Fitting a helical minibinder to an actinomycete N-acetyltransferase

This site on an N-acetyltransferase from Actinomycetes poses a problem of mixed chemistry. A proline-rich loop and a largely nonpolar strand lie near a helix bearing arginines and a loop bearing an aspartate. A binder must cover the greasy surface while accommodating charges of both signs.

Target sequence: MSAAAAPAPPPVVLAPMTDGHAEAVLEIYRLGIATGDATFETAPPSWDRFTATRLPEHRWVALDPDRGTVLGWVACGAVSDRCVYAGVVEHSVYVHPDARGRGVGRLLLRRLIDSTERAGIWTIQSGIFPENVASLALHRSCGFRTVGVRERLGRHHDRWRDVVLLERRSPTIA

The starting design, a 63-residue minibinder, meets the site with two helices: MSEERIEEFEEIVRDFERWLAFALRLYQERKKKGDPNPEEDFRENLEFIFEFFEDRVRRFFRQ

Modelled complex:
Amino acid sequence: MSAAAAPAPPPVVLAPMTDGHAEAVLEIYRLGIATGDATFETAPPSWDRFTATRLPEHRWVALDPDRGTVLGWVACGAVSDRCVYAGVVEHSVYVHPDARGRGVGRLLLRRLIDSTERAGIWTIQSGIFPENVASLALHRSCGFRTVGVRERLGRHHDRWRDVVLLERRSPTIA
Amino acid sequence: MSEERIEEFEEIVRDFERWLAFALRLYQERKKKGDPNPEEDFRENLEFIFEFFEDRVRRFFRQ
Repeated sequence: MSAAAAPAPPPVVLAPMTDGHAEAVLEIYRLGIATGDATFETAPPSWDRFTATRLPEHRWVALDPDRGTVLGWVACGAVSDRCVYAGVVEHSVYVHPDARGRGVGRLLLRRLIDSTERAGIWTIQSGIFPENVASLALHRSCGFRTVGVRERLGRHHDRWRDVVLLERRSPTIA
Repeated sequence: MSEERIEEFEEIVRDFERWLAFALRLYQERKKKGDPNPEEDFRENLEFIFEFFEDRVRRFFRQ
């Protein structure tokens, strides 16, 4: 008697983030915050604040094409008001825990890289807690390099936390 | 090939059709809104769907 194979999950489809995705995006953010290893934030922002600080042309969701449910999201924002840094952004990528191990984070990060390069953005930065080994591995696999460790950068739940600074410089924008 | 195997393959095809239709609807909505690069993003989504479909077909014949 052969063992029944578990059905493969459906493919992932990427789409621009819309207001219709707000509830799912913020819930996934809340779940990431709850891990304690993703961000200094202790609660997700309001949707208005989320959209006010993130570039509208560089916000993407990963969708389950059978159900239309959001599996993860990626977004970025400017690092500075100074015009000399206009092509530098910082980003966040979050994947629903039930969607982990399916390559969703890599697809989202690749889409952000492509989207930003097409727009002339030459550098993407991310600060990652060293305890978040999966995120560090993901970013390195997408061409991010470790710039350094920012020691005891901030307090989070009454502890000082180090932050690994990673960045990717576009190889195509001279 | 048994009737059960034929029905299994038919489901693989129906899933593929459904996924293509979903991706096409996304493209159409983006084009109507005037979003940039709707064709390139549609092509990328098709690549994801084709790779997955190919894998499903290969597994079907490997048993």

All structures and binding effects here are computed, and only experiments could confirm them. Each mutant is made from, and compared with, the template, meaning the best design so far.

Q: What happens when Asp41, in the binder's second helix, is swapped to Trp?

A: Predicted affinity decreases. Asp41 forms salt bridges with the target's Arg111 and Arg118, whereas the mutant has no reliable modelled position on the target. Trp gives up the charge and may be too bulky to compensate with good packing. The starting design remains the template.

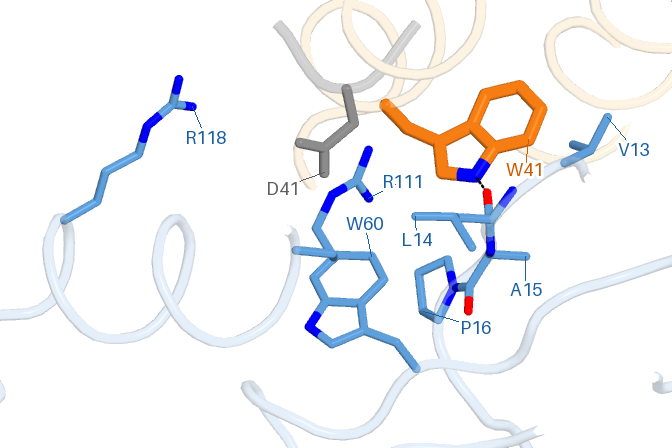
Asp41 to Trp near the target's Leu14, Trp60, Arg111 and Arg118, with the old side chain gray, the new one orange and target residues blue. Dashes in these pictures mark polar contacts in a single prediction; the text counts only contacts that most of the models share.

Q: How does the binder fare with Phe22 to Leu in its first helix and Glu40 to Asp in its second?

A: It is predicted to bind worse. In the template, Phe22 lies against the target's Val13, Leu63, Pro65 and Gly68, and Glu40 rests on its Arg118. Both swaps shorten a side chain, but the mutant's placement is uncertain and neither can be singled out.

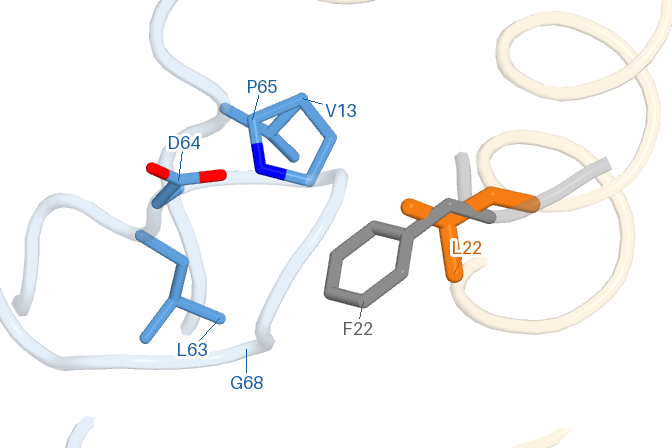
Phe22 to Leu, overlaid on the template's pose, with the target's Val13, Leu63 and Pro65.

Q: What follows from Leu26 to Tyr in the first helix, together with Asn45 to Ala in the second?

A: The pair is predicted to destabilize the complex, and no dependable binding geometry emerges. Leu26 covers the target's Ala15, while Asn45 touches target Val13 and hydrogen-bonds to the backbone of target Leu14. Ala cannot make that bond and Tyr may crowd the strand, so either could be responsible.

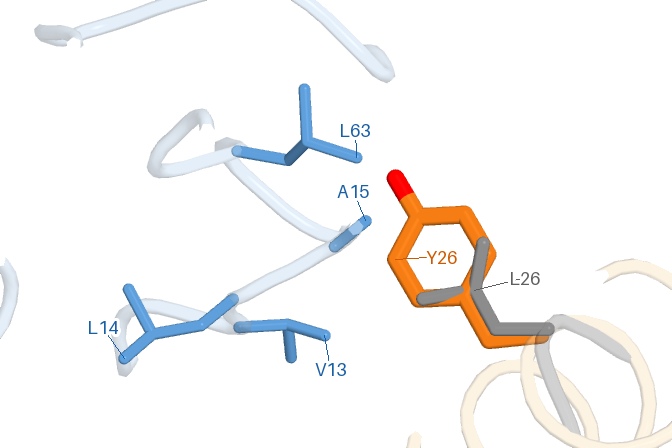
Leu26 to Tyr, overlaid on the template's pose, beside the target's Val13, Leu14 and Ala15.

Q: What does Glu40 to Asn do by itself?

A: This mutant is inferior by the score, and its docking is unclear. Asn is shorter than Glu and neutral, so it plausibly makes a poorer partner for the target's positively charged Arg118.

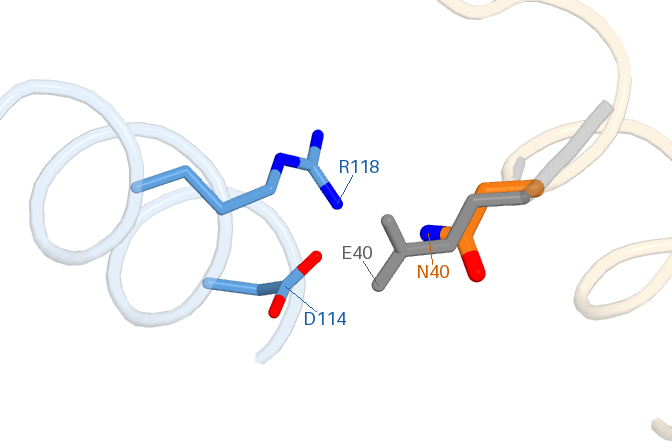
Glu40 to Asn with the target's Asp114 and Arg118.

Q: And Ile49 to Asn, farther along the second helix?

A: A weaker binder is expected. Ile49 sits against the target's Pro11, whose ring offers a nonpolar surface. The mutant finds no convincing pose, perhaps because a polar amide gains little there in return for shedding water.

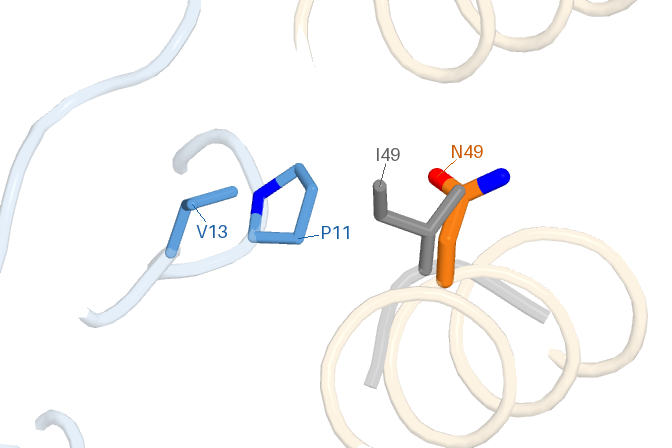
Ile49 to Asn, overlaid on the template's pose, near the target's Pro11 and Val13.

Q: What comes of combining Asp41 to Ser with Asn45 to Val?

A: Predicted affinity falls, and the model cannot place the binder with confidence. Ser lacks the charge that pairs with the target's Arg111 and Arg118, and Val's side chain cannot hydrogen-bond to the backbone of target Leu14. Their separate effects are unknown.

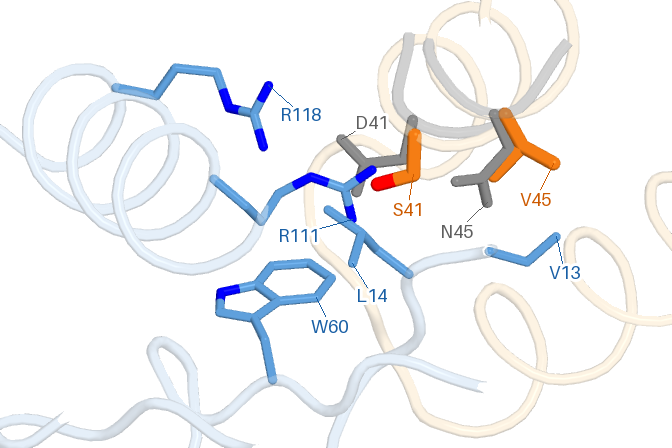
Asp41 to Ser and Asn45 to Val, overlaid on the template's pose, with the target's Val13, Leu14, Arg111 and Arg118.

Q: What about Asp41 to Leu with Phe48 to Leu, both in the second helix?

A: Predicted affinity increases greatly. Position 41 trades its salt bridges for packing against the target's Leu14, Pro16 and Trp60, while Leu48 keeps Phe's contacts with target Leu14 and Leu107. Elsewhere, the binder's Arg30 is no longer close to the like-charged target Arg111, and binder Asn37 leaves target Arg118.

Burying nonpolar surface may be worth more here than exposed ion pairs, provided the side chain fits, as Trp41 apparently does not. Neither swap is tested alone, so they share the credit. This mutant becomes the template.

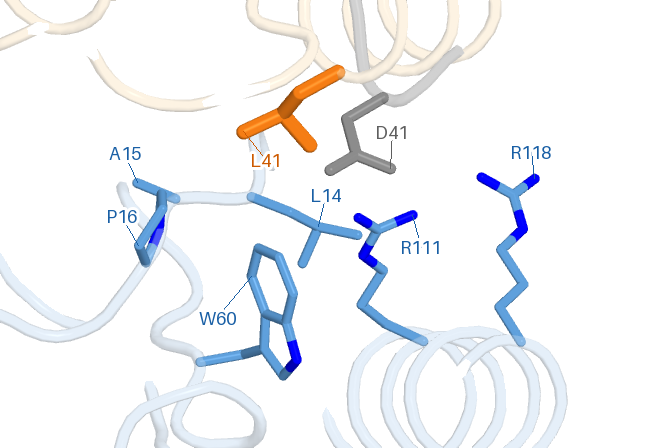
Asp41 to Leu among the target's Leu14, Pro16, Trp60, Arg111 and Arg118.

Q: How does this template respond to Asn45 to Ser plus Phe52 to Trp, also in the second helix?

A: The mutant is predicted to bind much worse and has no trustworthy pose. Phe52 lies along the target's loop from Ala8 to Pro11, where a larger ring may fit poorly. Ser45 may also be too short to reproduce Asn's bond to the backbone of target Leu14.

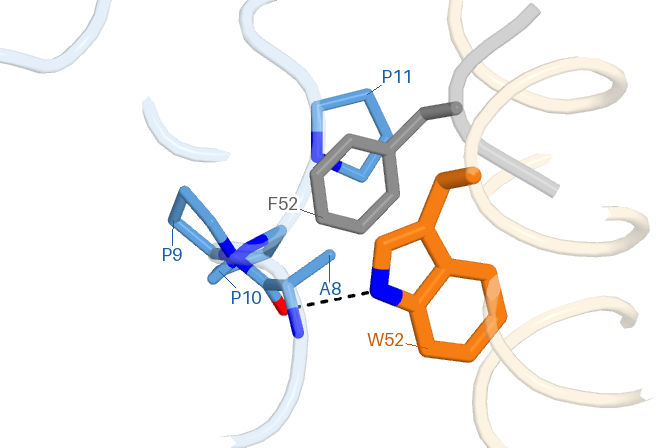
Phe52 to Trp beside the target's Ala8, Pro9, Pro10 and Pro11.

Q: Suppose the binder takes Arg18 to Trp in the first helix and Arg59 to Trp in the second?

A: A far weaker binder is expected, with its placement unresolved. Arg18 forms a salt bridge with the target's Asp66, whereas Arg59 only grazes target Ala8. Losing the bridge is the likelier cause, though the paired swaps cannot establish that.

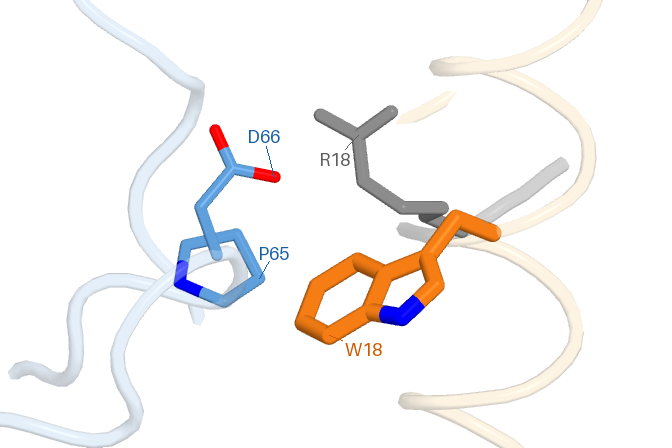
Arg18 to Trp, overlaid on the template's pose, near the target's Pro65 and Asp66.

Q: What is the effect of Ile49 to Ala with Phe52 to Val?

A: Together they are predicted to destabilize the complex severely. In this template Ile49 touches the target's Val13, and Phe52 covers the proline-rich loop. Shrinking both probably strips away nonpolar packing, although no reliable structure is available to show it.

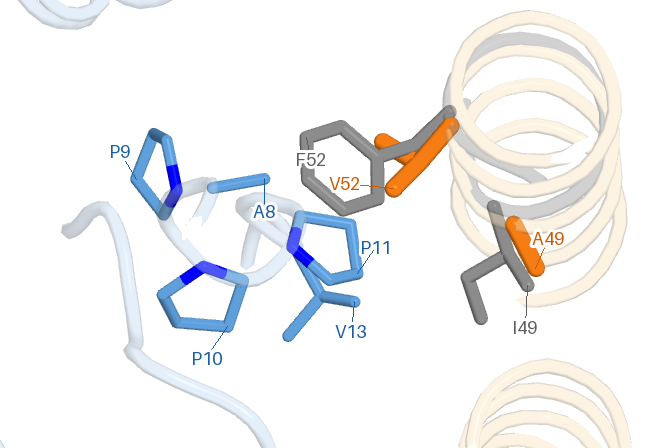
Ile49 to Ala and Phe52 to Val, overlaid on the template's pose, with the target's Ala8 to Pro11 and Val13.

Q: How does Leu41 to His compare with the template?

A: It is far inferior by the score. Leu41 nestles against the target's Leu14, Pro16 and Trp60, while the His mutant has no well-defined pose. A flat, polar ring seems a poor substitute for an aliphatic side chain on this patch.

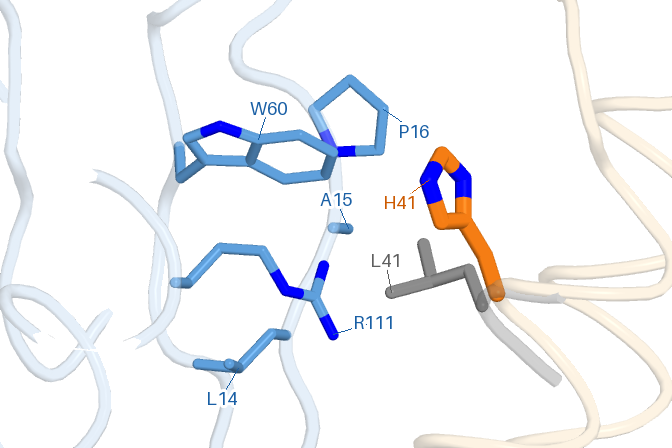
Leu41 to His with the target's Leu14, Pro16, Trp60 and Arg111.

Q: What happens with Asn45 to Glu alone?

A: Predicted affinity decreases sharply, and the binding geometry becomes uncertain. Glu is longer, brings a charge beside the target's Val13 and, when ionized, cannot donate a hydrogen bond from its side chain. The result suggests that Asn's fit to the backbone of target Leu14 matters.

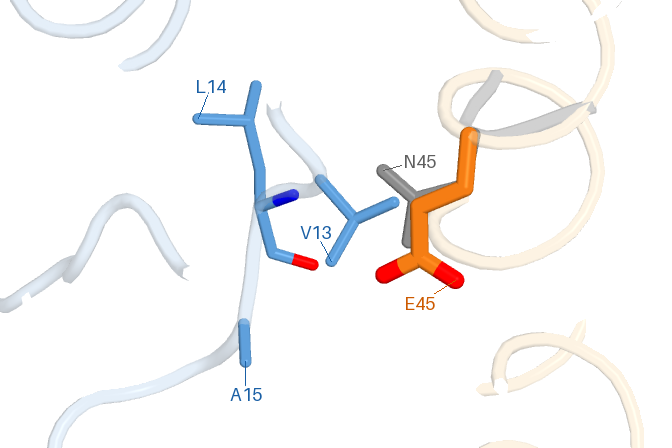
Asn45 to Glu, overlaid on the template's pose, along the target's Val13, Leu14 and Ala15.

Q: And Glu44 to Asp, in the second helix?

A: Predicted affinity is essentially unchanged. Glu44 bridges to the target's Arg111 and Arg118 but also lies near its negatively charged Asp114. The shorter Asp keeps only the Arg111 bridge and avoids Asp114, so lost attraction and relieved repulsion may cancel. The template keeps Glu44.

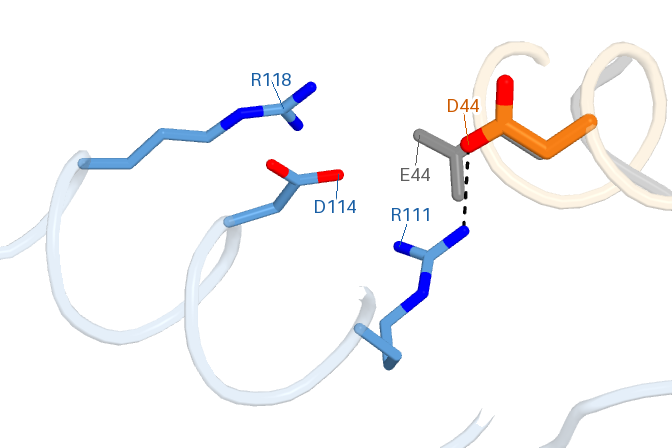
Glu44 to Asp with the target's Arg111, Asp114 and Arg118.

Q: What does Trp19 to Tyr, in the first helix, do?

A: The mutant is predicted to bind better. Trp19 contacts the target's Pro10, Pro11 and Pro65 and hydrogen-bonds to its Asp66. Tyr gives up Pro10 but keeps the rest and also packs against Asp66. Its smaller ring and hydroxyl may suit this meeting of prolines and a carboxylate.

Elsewhere, binder Leu41 exchanges target Pro16 for Arg111, and binder Glu44 gains contact with target Leu14. Tyr19 joins the template.

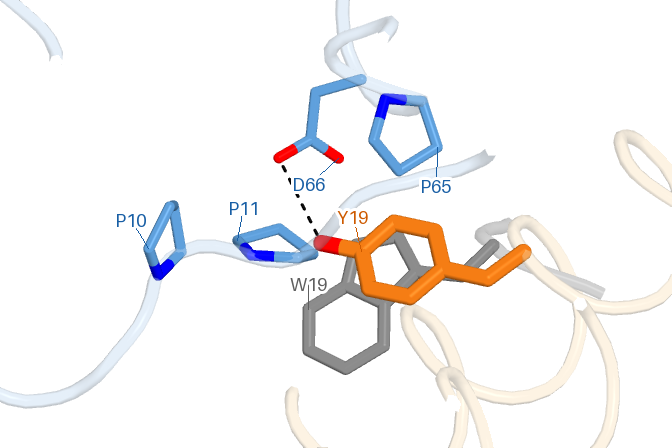
Trp19 to Tyr among the target's Pro10, Pro11, Pro65 and Asp66.

Q: How do Leu26 to Gly and Leu48 to Met perform together?

A: Predicted affinity drops steeply. Gly26 loses Leu's hold on the target's Ala15, while Met48 still meets target Leu14 and Leu107. Binder Leu41 regains target Pro16, and binder Asn45 gains packing on target Leu14 as Glu44 loses it. Gly, which removes a side chain and tends to weaken helices, is the likelier cause, but Met cannot be ruled out.

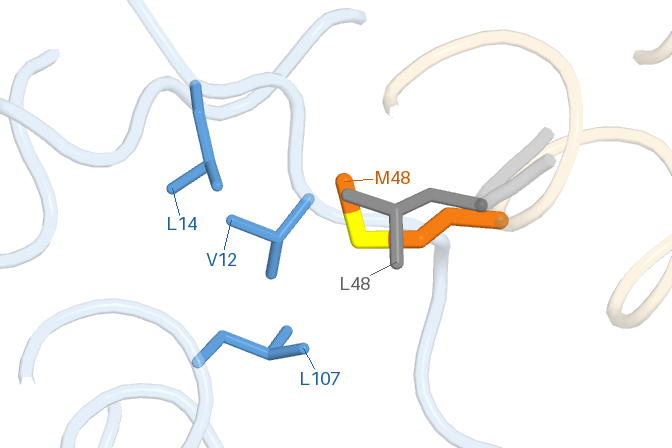
Leu48 to Met with the target's Val12, Leu14 and Leu107.

Q: What results from Phe22 to Val with Leu26 to Val?

A: This pair is predicted to stabilize the complex. Val22 keeps the target's Val13 and Pro65 but lets go of its Leu63, and Val26 still covers target Ala15. Binder Asn45 adds packing against target Leu14. Smaller side chains might let the helices settle more snugly, though the contacts do not clearly explain the gain. Both swaps enter the template.

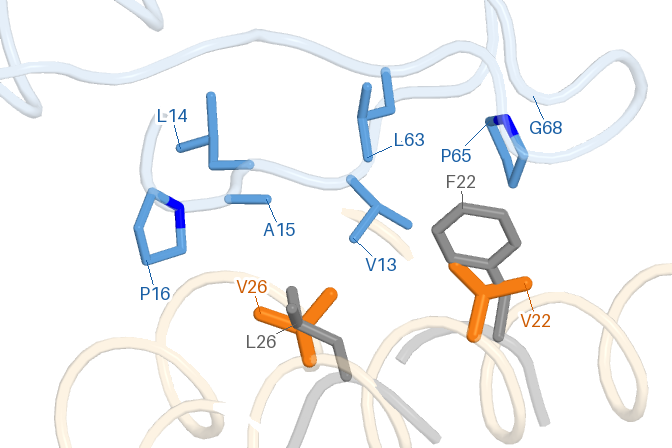
Phe22 to Val and Leu26 to Val near the target's Val13, Ala15, Leu63 and Pro65.

Q: What if Arg18 to Glu is paired with Glu40 to Val?

A: The mutant is expected to be a much weaker binder, and no credible pose is found. Glu18 would put a negative charge near the target's Asp66, in place of a salt bridge. Val40 forfeits the bridges that Glu40 now makes with target Arg111 and Arg118. Both changes plausibly contribute.

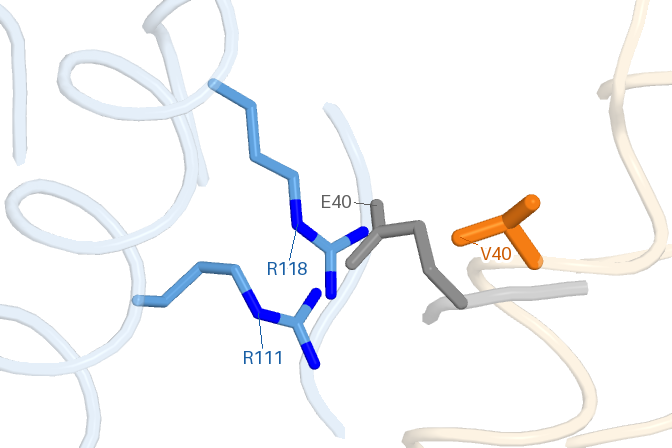
Glu40 to Val beside the target's Arg111 and Arg118.

Q: How does Leu41 to His fare on the template carrying Tyr19, Val22 and Val26?

A: Again it is predicted to bind far worse, with no secure placement. Leu41 here lies against the target's Leu14 and Arg111. The same result on different templates supports a preference for aliphatic packing over a polar ring.

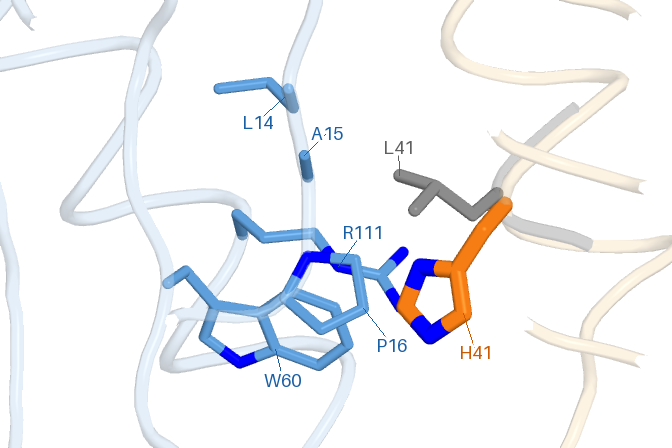
Leu41 to His, overlaid on the template's pose, with the target's Leu14, Pro16, Trp60 and Arg111.

The best design carries Trp19 to Tyr, Phe22 to Val, Leu26 to Val, Asp41 to Leu and Phe48 to Leu. It is predicted to bind far better than the starting design, and its interface is modelled with confidence.

Final sequence: MSEERIEEFEEIVRDFERYLAVALRVYQERKKKGDPNPEELFRENLELIFEFFEDRVRRFFRQ

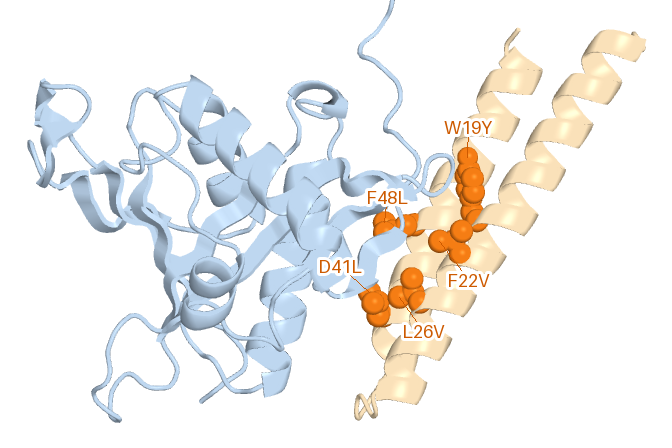
The whole final complex, with the target pale blue, the binder pale orange and side chains that differ from the start as orange spheres.

The predictions favor moderately sized aliphatic side chains along the target's strand: Leu at binder positions 41 and 48 around target Leu14, and Val at 22 and 26 against target Val13 and Ala15. Binder Asn45 supplies a hydrogen bond to that strand's backbone. Aromatic rings suit the target's prolines, with binder Phe52 on Pro10 and Pro11, and binder Tyr19 on Pro11 and Pro65 while hydrogen-bonding to target Asp66.

Around this core, the models favor complementary charges: binder Arg18 for target Asp66, binder Glu40 for target Arg111 and Arg118, and either Glu or Asp at binder position 44. In the binder, they disfavor Trp or His at 41, Glu at 45, and Asn at 40 or 49. On the less certain evidence of paired swaps, they also argue against Gly at 26, replacing Arg18, and shrinking 49 and 52 together.